# Nanobody replacements against a Bacillales transposase family protein

The target is a transposase family protein from Bacillales.

Target sequence: MKNFEEEYNVFQDALEIPKPWYVFHNELAKEENTLHIYIEYQSGAEFSCPNCGKTGCKVHDIQDQDRTWRHLNFWQYKTILHARMPRVKCESCGKIRTVVIDWERPGAGF

Starting nanobody, the binder, numbered sequentially along its chain: DVQLQASGGGSVQAGGSLRLSCVASQNISKFRPMGWYRQVPGSQRERVALISSVRTTYAGSVEGRFTISRDNAKNSIYLQMNNLKPEDSAVYYCRAFGLKSYWGQGTQVTVSS

Folding the sequences together gives this model.
């Protein structure tokens, strides 16, 4: 079996999910009329500080519950993106902030 | 609404085996994905294995050594961990996926060299 980070995923490609993020599982739940797409980031990933823009900030912690976003339908199915969001601690400004992502639809958080 | 109870952790020498269990408080849909995660103090909780109705997948660091399985009649998933290494030491958590994620309480695995 491939590890999660090496598997090609058509939805990752189509949705243009950028590194360090990747899709690790997709589930077509027909009885719920929903396509679930589960996204996470590569181990050891670094992010920009949302407050001051400093690059290379390490992950401080991660929320246990997923955030969800509604995306365009996949045929008749609702598309729900899921990801646990990390916070980074910026050594420059001393703040702990949730990372900003650019692959979600603006204002689409559920 | 789903409560998950993980168990089976313990201490073992390197090269040994352990089997973790996770029991759900109600019937788990045969199509609900389930998984095992682990966390070393000071690090984020990382995914170890996932089981769905269509497949199983593993983190590269455990592939070939760990096996996830499911018994729907017992509302349970399992993680068989063979050839354990000190770097496998962590608190292990089970997770049920879906519109809402549910997490179990952790069970400690300690592998000594």
């Amino acid at each position: 079996m491939k590890n999660f980070e090496e598997e090609y995923n058509v939805f990752q490609d189509a949705l243009e999910i950028p590194k360090p993020w990747y899709v690790f599982h997709n589930e077509l739940a027909k009885e719920e009329n929903t396509l679930h797409i589960y996204i996470e980031y590569q181990s050891g990933a670094e992010f920009s500080c949302p407050n001051c823009g400093k690059t290379g900030c390490k992950v401080h912690d991660i929320q246990d519950q997923d955030r969800t976003w509604r995306h365009l339908n996949f045929w008749q199915y609702k598309t729900i993106l899921h990801a646990r969001m990390p916070r980074v601690k910026c050594e420059s400004c001393g703040k702990i902030r949730t990372v900003v992502i650019d692959w979600e639809r603006p204002g689409a958080g559920f | 609404d789903v409560q998950l109870q993980a168990s089976g952790g313990g201490s073992v020498q390197a090269g040994g085996s352990l089997r973790l269990s996770c029991v759900a408080s109600q019937n788990i849909s045969k199509f609900r994905p389930m998984g095992w995660y682990r966390q070393v103090p000071g690090s984020q909780r990382e995914r170890v294995a996932l089981i769905s109705s269509v497949r199983t997948t593993y983190a590269g660091s455990v592939e070939g050594r760990f096996t996830i399985s499911r018994d729907n009649a017992k509302n349970s998933i399992y993680l068989q961990m063979n050839n354990l290494k000190p770097e496998d030491s962590a608190v292990y958590y089970c997770r049920a996926f879906g519109l809402k994620s549910y997490w179990g309480q952790g069970t400690q695995v300690t592998v000594s060299s």

Every structure and binding effect described here is a computed prediction, not a measurement.

## Round 1: Thr56 to Ile and Gly98 to Asn

With Thr56 to Ile in CDR2 and Gly98 to Asn in CDR3, the binder scores below the starting design. Binder Thr56 has no lasting contact with the target, while Gly98 just grazes target Tyr38 and His82. The variant cannot be placed reliably, so neither replacement can be singled out. Only a variant that scores higher is carried forward, and the start remains the best design so far.

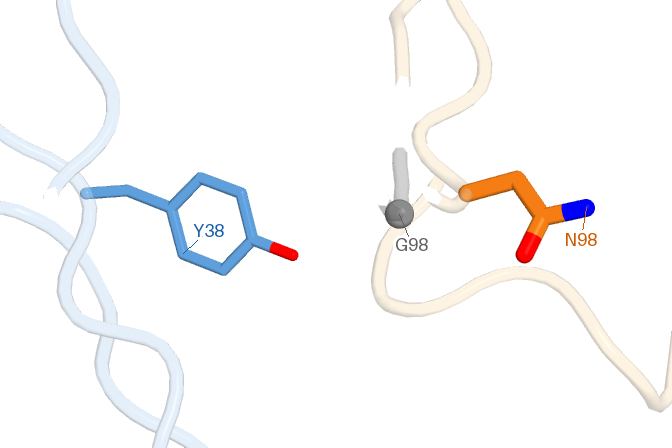
Binder Gly98 to Asn beside target Tyr38, with the old residue in gray, the new side chain in orange and the target in blue. Here and below, any dashes link polar atoms that lie close in one sampled model; the text follows the consensus of the predictions, so the two can differ.

## Round 2: Ala59 to Pro and Ser101 to Thr

Ala59 to Pro in CDR2 and Ser101 to Thr in CDR3 leave the score about level, and neither is kept. Binder position 59 loses its faint touch with target Phe4. Thr101 retains serine's backbone hydrogen bond to target Gln65 and adds a hydrogen bond to target Asp66, while binder Gln44 gains one to target Tyr41. These extra polar contacts bring no clear net benefit.

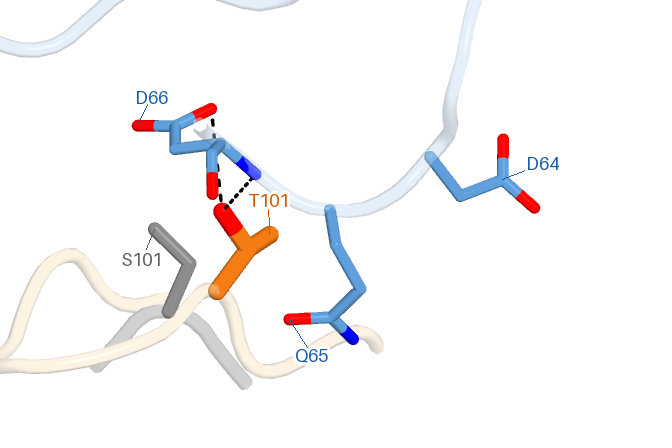
Binder Ser101 to Thr with target Asp64, Gln65 and Asp66.

## Round 3: Arg55 to Lys and Phe97 to Leu

The binder carrying Arg55 to Lys in CDR2 and Phe97 to Leu in CDR3 is predicted to bind better and becomes the best design so far. Where Arg55 only brushes target Phe24 and His25, Lys55 forms a salt bridge with target Glu7. Leu97 keeps phenylalanine's contact with target Tyr38 but gives up the one with Phe24.

Elsewhere, binder Arg32 gains salt bridges to target Glu27 and Glu31, binder Leu99 settles against target Glu32, and binder Leu50 leaves target His25. Better charge pairing may explain the gain, though the two replacements share the credit.

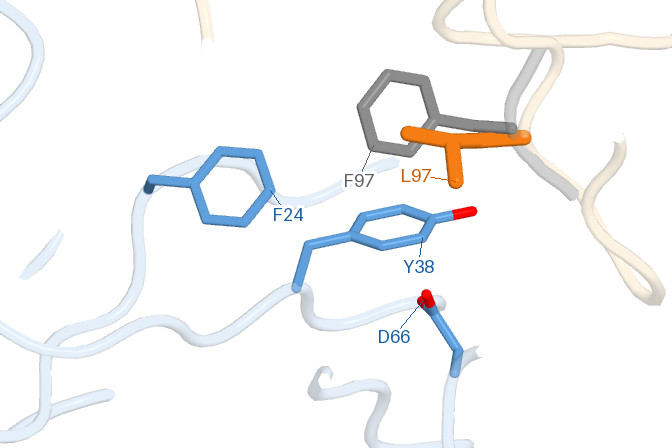
Binder Phe97 to Leu with target Phe24, Tyr38 and Asp66.

## Round 4: Arg32 to Lys and Gly98 to His

Arg32 to Lys in CDR1, together with Gly98 to His, scores far below the best design so far. Binder Arg32 pairs with target Glu27 and Glu31, and Gly98 now makes a backbone hydrogen bond to target Tyr38. No dependable pose emerges for the variant. Lysine keeps the charge but lacks arginine's broad hydrogen-bonding head, and histidine may crowd the backbone contact; either could matter.

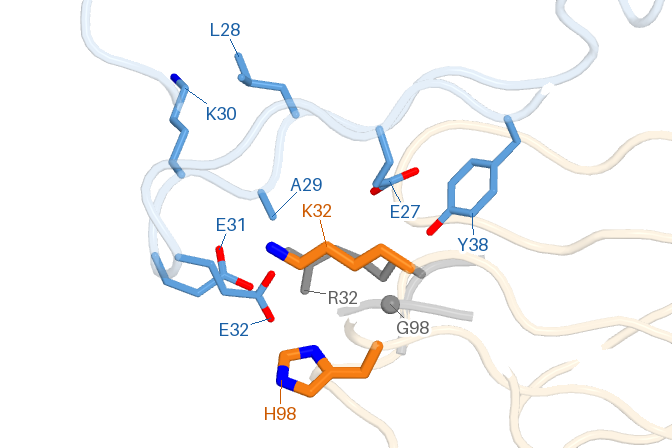
Binder Arg32 to Lys and Gly98 to His, laid onto the earlier pose, with target Glu27 through Glu32 and Tyr38.

## Round 5: Thr56 to Ile and Gly98 to Tyr

Combining Thr56 to Ile with Gly98 to Tyr gives a binder predicted to bind far worse. Binder position 56 stays out of contact. Tyr98 hydrogen-bonds to target Glu32 in place of glycine's backbone bond to target Tyr38. Binder Arg32 and Ser53 pick up contacts, but binder Gln44 parts from target Ile62, and Leu99 from target Glu32. The large ring plausibly disturbs how CDR3 sits.

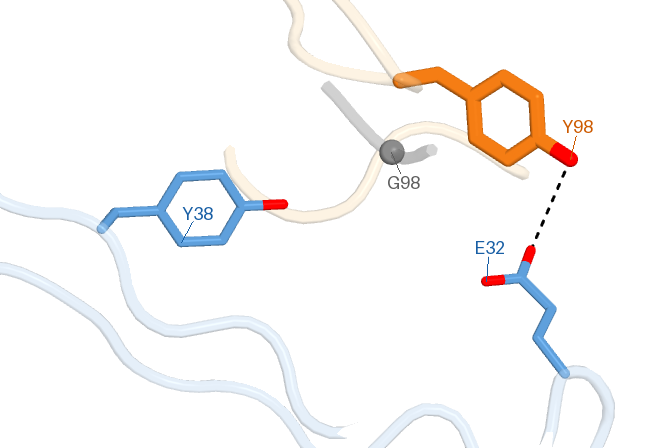
Binder Gly98 to Tyr with target Glu32 and Tyr38.

## Round 6: Ser101 to Asp

Ser101 to Asp, on its own, scores above the best design so far and is carried forward. Binder Ser101 at this stage only skims target Gln65 and Asp66. Aspartate rests against Gln65 and hydrogen-bonds to the backbone of Asp66. Binder Arg45 gains packing with target Asp64 and Leu50 regains target His25, while binder Leu99 and Trp103 lose touch with target Glu32 and Arg84, respectively.

A carboxylate is a good acceptor for a backbone NH, and that bond apparently outweighs the like charge of target Asp66 nearby.

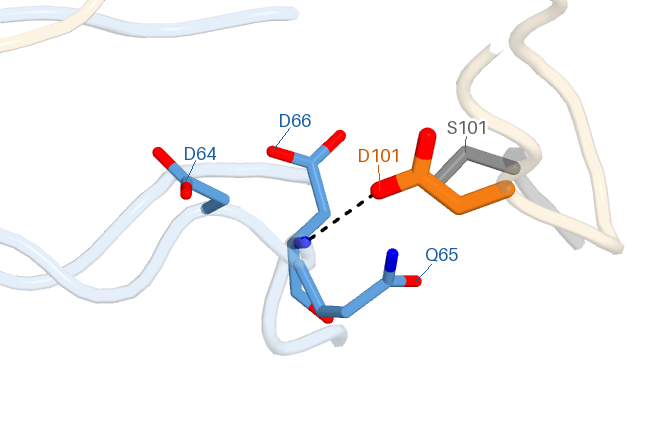
Binder Ser101 to Asp with target Asp64, Gln65 and Asp66.

## Round 7: Arg32 to Tyr and Leu99 to Gln

The score falls far below the best design so far with Arg32 to Tyr and, in CDR3, Leu99 to Gln. Binder Arg32 lies against target Glu27, forms a salt bridge with Glu31 and makes a backbone hydrogen bond to Tyr38. Tyrosine keeps none of this and merely grazes target Glu32. Gln99 still meets target His36, as leucine does. The loss of arginine from an acidic patch is the likelier cause, although it is not isolated.

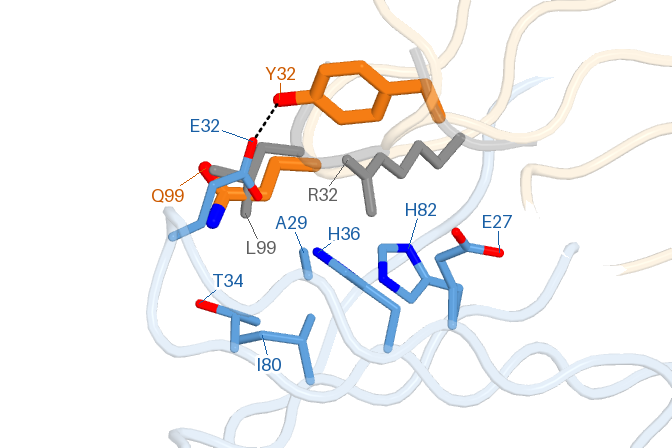
Binder Arg32 to Tyr and Leu99 to Gln, with target residues including Glu27, Glu32 and His36.

## Round 8: Ser52 to Gly and Thr56 to Ile

With Ser52 to Gly and Thr56 to Ile, both in CDR2, the binder is predicted to bind better, and both are carried forward. Their own contacts do not explain why: binder position 52 still only brushes target His25 and Glu27, and position 56 has no lasting partner. However, binder Ser53 gains a backbone hydrogen bond to target Glu27, and Leu99 returns to target Glu32. Glycine may let the loop settle closer to the target strand.

Ile56 also appears in rounds 1 and 5, so suspicion for those losses shifts to position 98.

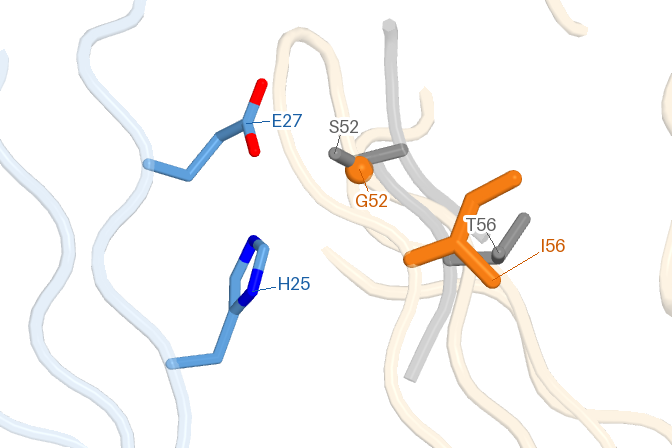
Binder Ser52 to Gly and Thr56 to Ile with target His25 and Glu27.

## Round 9: Pro33 to His and Arg95 to Asn

Pro33 to His in CDR1 and Arg95 to Asn in CDR3 together score far below the best design so far. Binder Pro33 nestles against target His25 and Tyr38. Binder Arg95 forms a salt bridge with target Asp66, despite the like charge of target Arg84 close by. The variant's placement is uncertain; it removes both a compact packing residue and a charge partner, and either loss might be responsible.

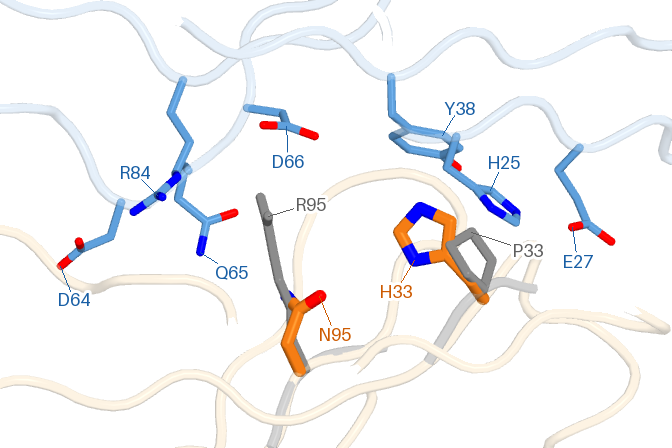
Binder Pro33 to His and Arg95 to Asn, laid onto the earlier pose, with target residues including His25, Tyr38, Asp66 and Arg84.

## Round 10: Lys55 to Arg and Asp101 to Ser

Lys55 to Arg and Asp101 to Ser restore two starting residues, and the binder is predicted to bind far worse. They replace the side chains that pair with target Glu7 and the backbone of target Asp66, and no trustworthy pose results. This agrees with the value of aspartate in round 6, but the contacts cannot explain so large a drop, since the starting design docks with both residues.

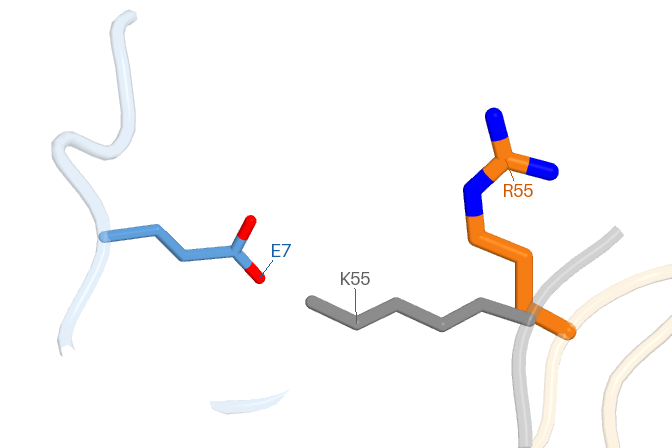
Binder Lys55 to Arg, laid onto the earlier pose, beside target Glu7.

## Round 11: Ser53 to Tyr and Lys55 to Arg

A binder with Ser53 to Tyr and Lys55 to Arg in CDR2 scores below the best design so far. Arg55 preserves the salt bridge to target Glu7. Tyr53 keeps the backbone hydrogen bond to target Glu27 but loses the one from serine's hydroxyl. Binder Phe31 gains target Ala29 and Glu31, Leu99 trades target Glu32 for Ile80, and Arg32 no longer rests on target Glu27. A weaker hold on Glu27 is a reasonable reading.

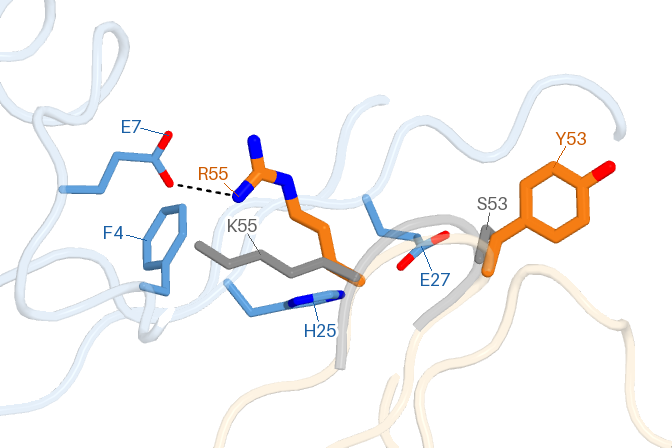
Binder Ser53 to Tyr and Lys55 to Arg with target Phe4, Glu7, His25 and Glu27.

## Round 12: Arg95 to His

Arg95 to His alone is predicted to bind far worse, and the binder has no well-defined position on the target. Histidine is shorter and mostly uncharged at neutral pH, so it is a poor substitute in the salt bridge with target Asp66. That pairing appears to matter much more than any repulsion from target Arg84.

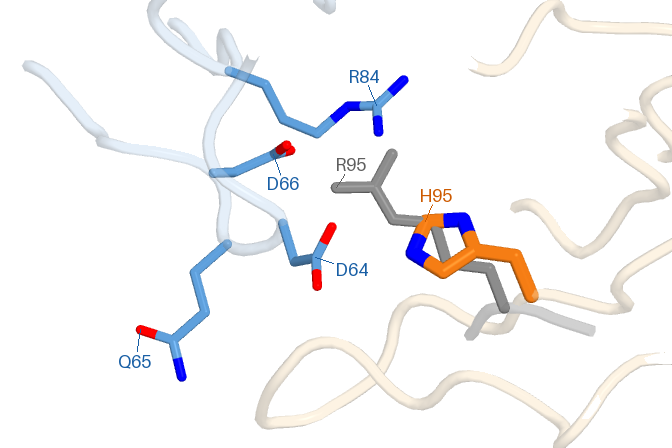
Binder Arg95 to His with target Asp64, Gln65, Asp66 and Arg84.

## Round 13: Ser53 to Arg and Arg95 to Asn

Pairing Ser53 to Arg with Arg95 to Asn puts the score far below the best design so far. The binder adopts a different pose. Arg53 retains the backbone bond to target Glu27, forms a salt bridge with target Glu32, and both hydrogen-bonds to and lies against target His36. Asn95 has no lasting contact. The new interactions apparently cannot make up for the lost pairing with target Asp66 and the altered fit.

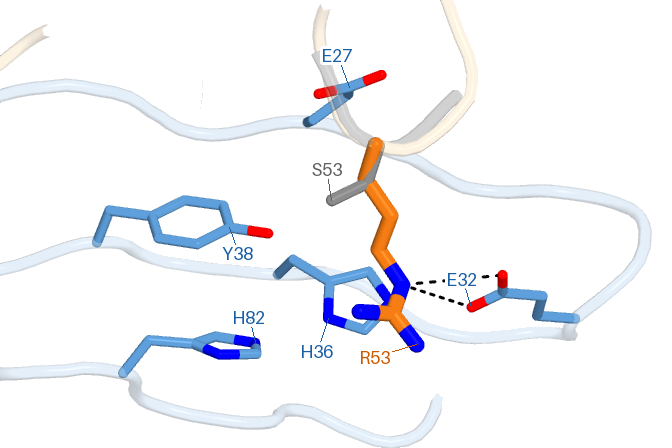
Binder Ser53 to Arg, with the old binder laid onto the new pose, among target Glu27, Glu32, His36, Tyr38 and His82.

## Round 14: Leu97 to Phe and Asp101 to Arg

With Leu97 to Phe and Asp101 to Arg, the binder is predicted to bind far worse and cannot be positioned with confidence. Binder Leu97 sits against target Tyr38, as phenylalanine does in the starting design. Arginine at 101 might seem a match for target Asp66, but it cannot accept a backbone hydrogen bond as aspartate can. The two effects are not separated.

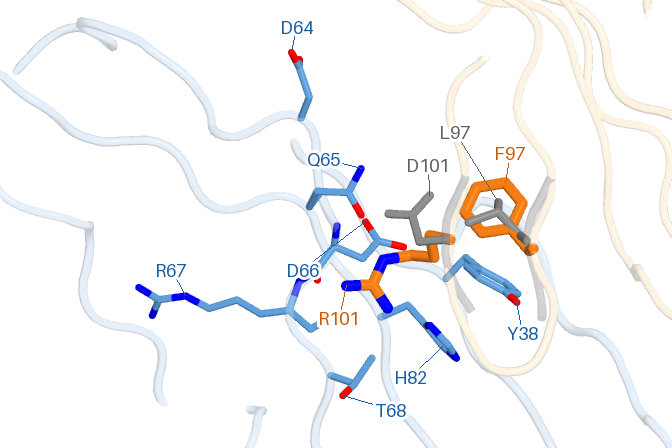
Binder Leu97 to Phe and Asp101 to Arg, laid onto the earlier pose, with target Tyr38, Asp64 through Thr68, and His82.

## Round 15: Arg95 to Asn and Asp101 to His

Arg95 to Asn plus Asp101 to His scores far below the best design so far. Asn95 again finds no partner, and His101 leans on target Arg84, so neither holds target Asp66. The pose shifts: binder Arg47 gains target Phe4 and Tyr22, and Leu50 also reaches Phe4, while binder Gln44 and Arg45 let go of target Ile62 and Asp64. Releasing Asp66 seems to loosen the neighboring framework contacts too.

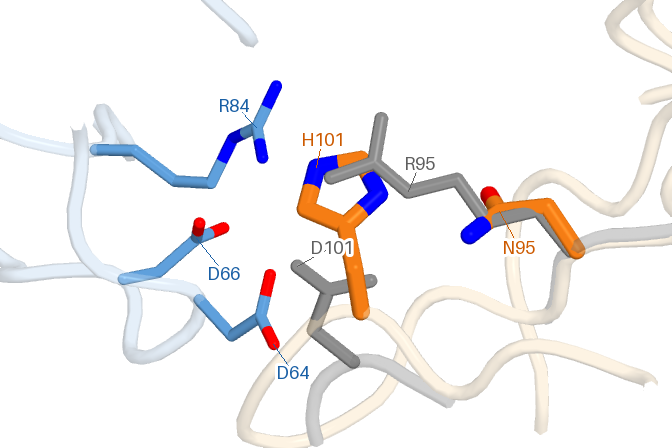
Binder Arg95 to Asn and Asp101 to His, with the old binder laid onto the new pose, near target Asp64, Asp66 and Arg84.

## Round 16: Pro33 to Ser

The single replacement Pro33 to Ser is predicted to bind far worse and yields no reliable pose. Proline offers a small nonpolar ring to target His25 and Tyr38 and also restrains the CDR1 backbone. Serine does neither, so the loss could reflect packing, loop shape or both.

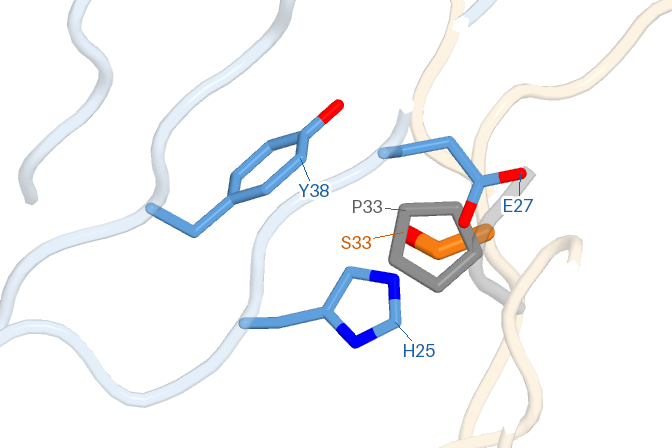
Binder Pro33 to Ser, laid onto the earlier pose, with target His25, Glu27 and Tyr38.

## Round 17: Leu50 to Val and Asp101 to Asn

Leu50 to Val in CDR2, with Asp101 to Asn, scores below the best design so far. The shorter valine keeps target His25 but no longer reaches Phe24. Asn101 touches target Asp66 and makes a backbone hydrogen bond to Gln65, giving up aspartate's bond to the Asp66 backbone. Binder Phe31 and Arg47 gain packing, while binder Arg32, Arg45 and Leu99 lose some. Removing the like-charge pair does not rescue this combination.

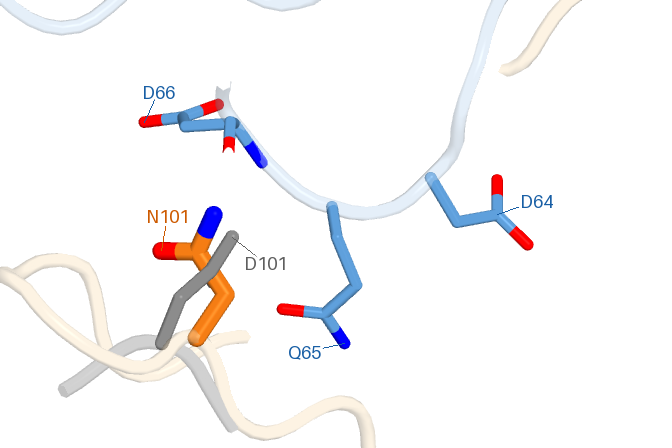
Binder Asp101 to Asn with target Asp64, Gln65 and Asp66.

## Round 18: Gly98 to Ile

By itself, Gly98 to Ile leaves the binder scoring far below the best design so far. Isoleucine lies against target His36, but the backbone hydrogen bond to target Tyr38 is gone. Glycine probably permits a close approach or a backbone shape that side chains hinder, which also fits the results with asparagine, histidine and tyrosine.

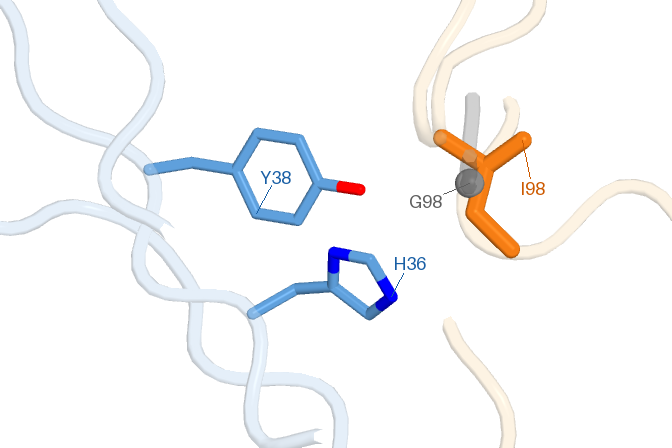
Binder Gly98 to Ile with target His36 and Tyr38.

## Round 19: Gly98 to Trp and Asp101 to Leu

Gly98 to Trp combined with Asp101 to Leu is predicted to bind far worse. Trp98 only skims target Tyr38 and His82, without glycine's hydrogen bond. Leu101 touches target Asp66 and bonds through its backbone to Gln65, but its side chain cannot hydrogen-bond. Binder Leu99 leaves target Glu32 and His36, and Arg45 loses packing with target Asp64. The added bulk appears to cost more contact than it supplies.

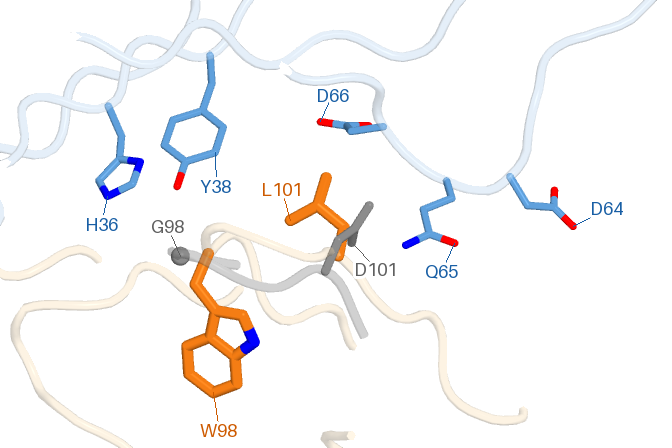
Binder Gly98 to Trp and Asp101 to Leu with target His36, Tyr38, Asp64, Gln65 and Asp66.

## The resulting design

The best design overall comes from round 8 and carries Ser52 to Gly, Arg55 to Lys, Thr56 to Ile, Phe97 to Leu and Ser101 to Asp. It is predicted to bind far better than the start, with moderate confidence in the modelled interface.

Final sequence: DVQLQASGGGSVQAGGSLRLSCVASQNISKFRPMGWYRQVPGSQRERVALIGSVKITYAGSVEGRFTISRDNAKNSIYLQMNNLKPEDSAVYYCRALGLKDYWGQGTQVTVSS

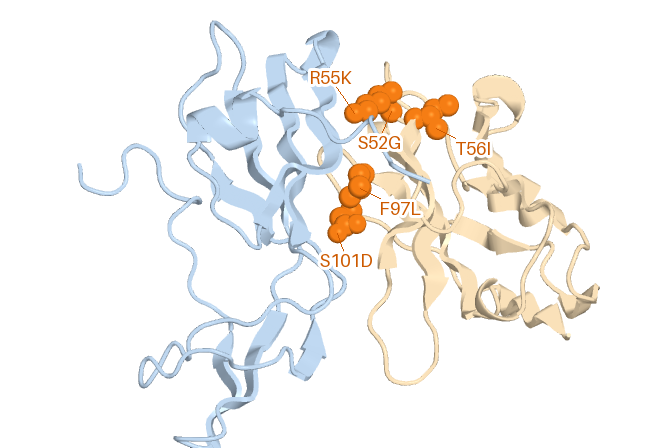
The final complex, with the target in pale blue, the binder in pale orange and the side chains that differ from the start as orange spheres.

## What this target wants from a binder

Along the target's strands, the predictions favor compact nonpolar residues: binder Pro33 against target His25 and Tyr38, Leu50 against Phe24 and His25, and Leu97 against Tyr38. Binder Gly98 bonds through its backbone to target Tyr38, with Leu99 beside it on target Glu32 and His36.

At the target loop from Asp64 to Asp66, they favor binder Arg95 for its salt bridge to Asp66 and Asp101 for its bond to that residue's backbone, even with like charges close to both. The binder framework contributes as well: Arg45 and Trp103 hold target Asp64, Gln44 meets target Ile62, and Arg47 pairs with target Glu40.

The target's other acidic residues are met by positive or small polar side chains, with binder Lys55 at target Glu7, and Arg32 and Ser53 at target Glu27. Support for these, and for binder Leu50, Gly52, Ile56, Leu97 and Leu99, comes only from paired replacements.

The predictions weigh most clearly against adding a side chain at binder position 98, removing Arg95 or Pro33, and giving up Asp101. Replacements that gain a new contact while losing a backbone hydrogen bond to the target repeatedly score lower.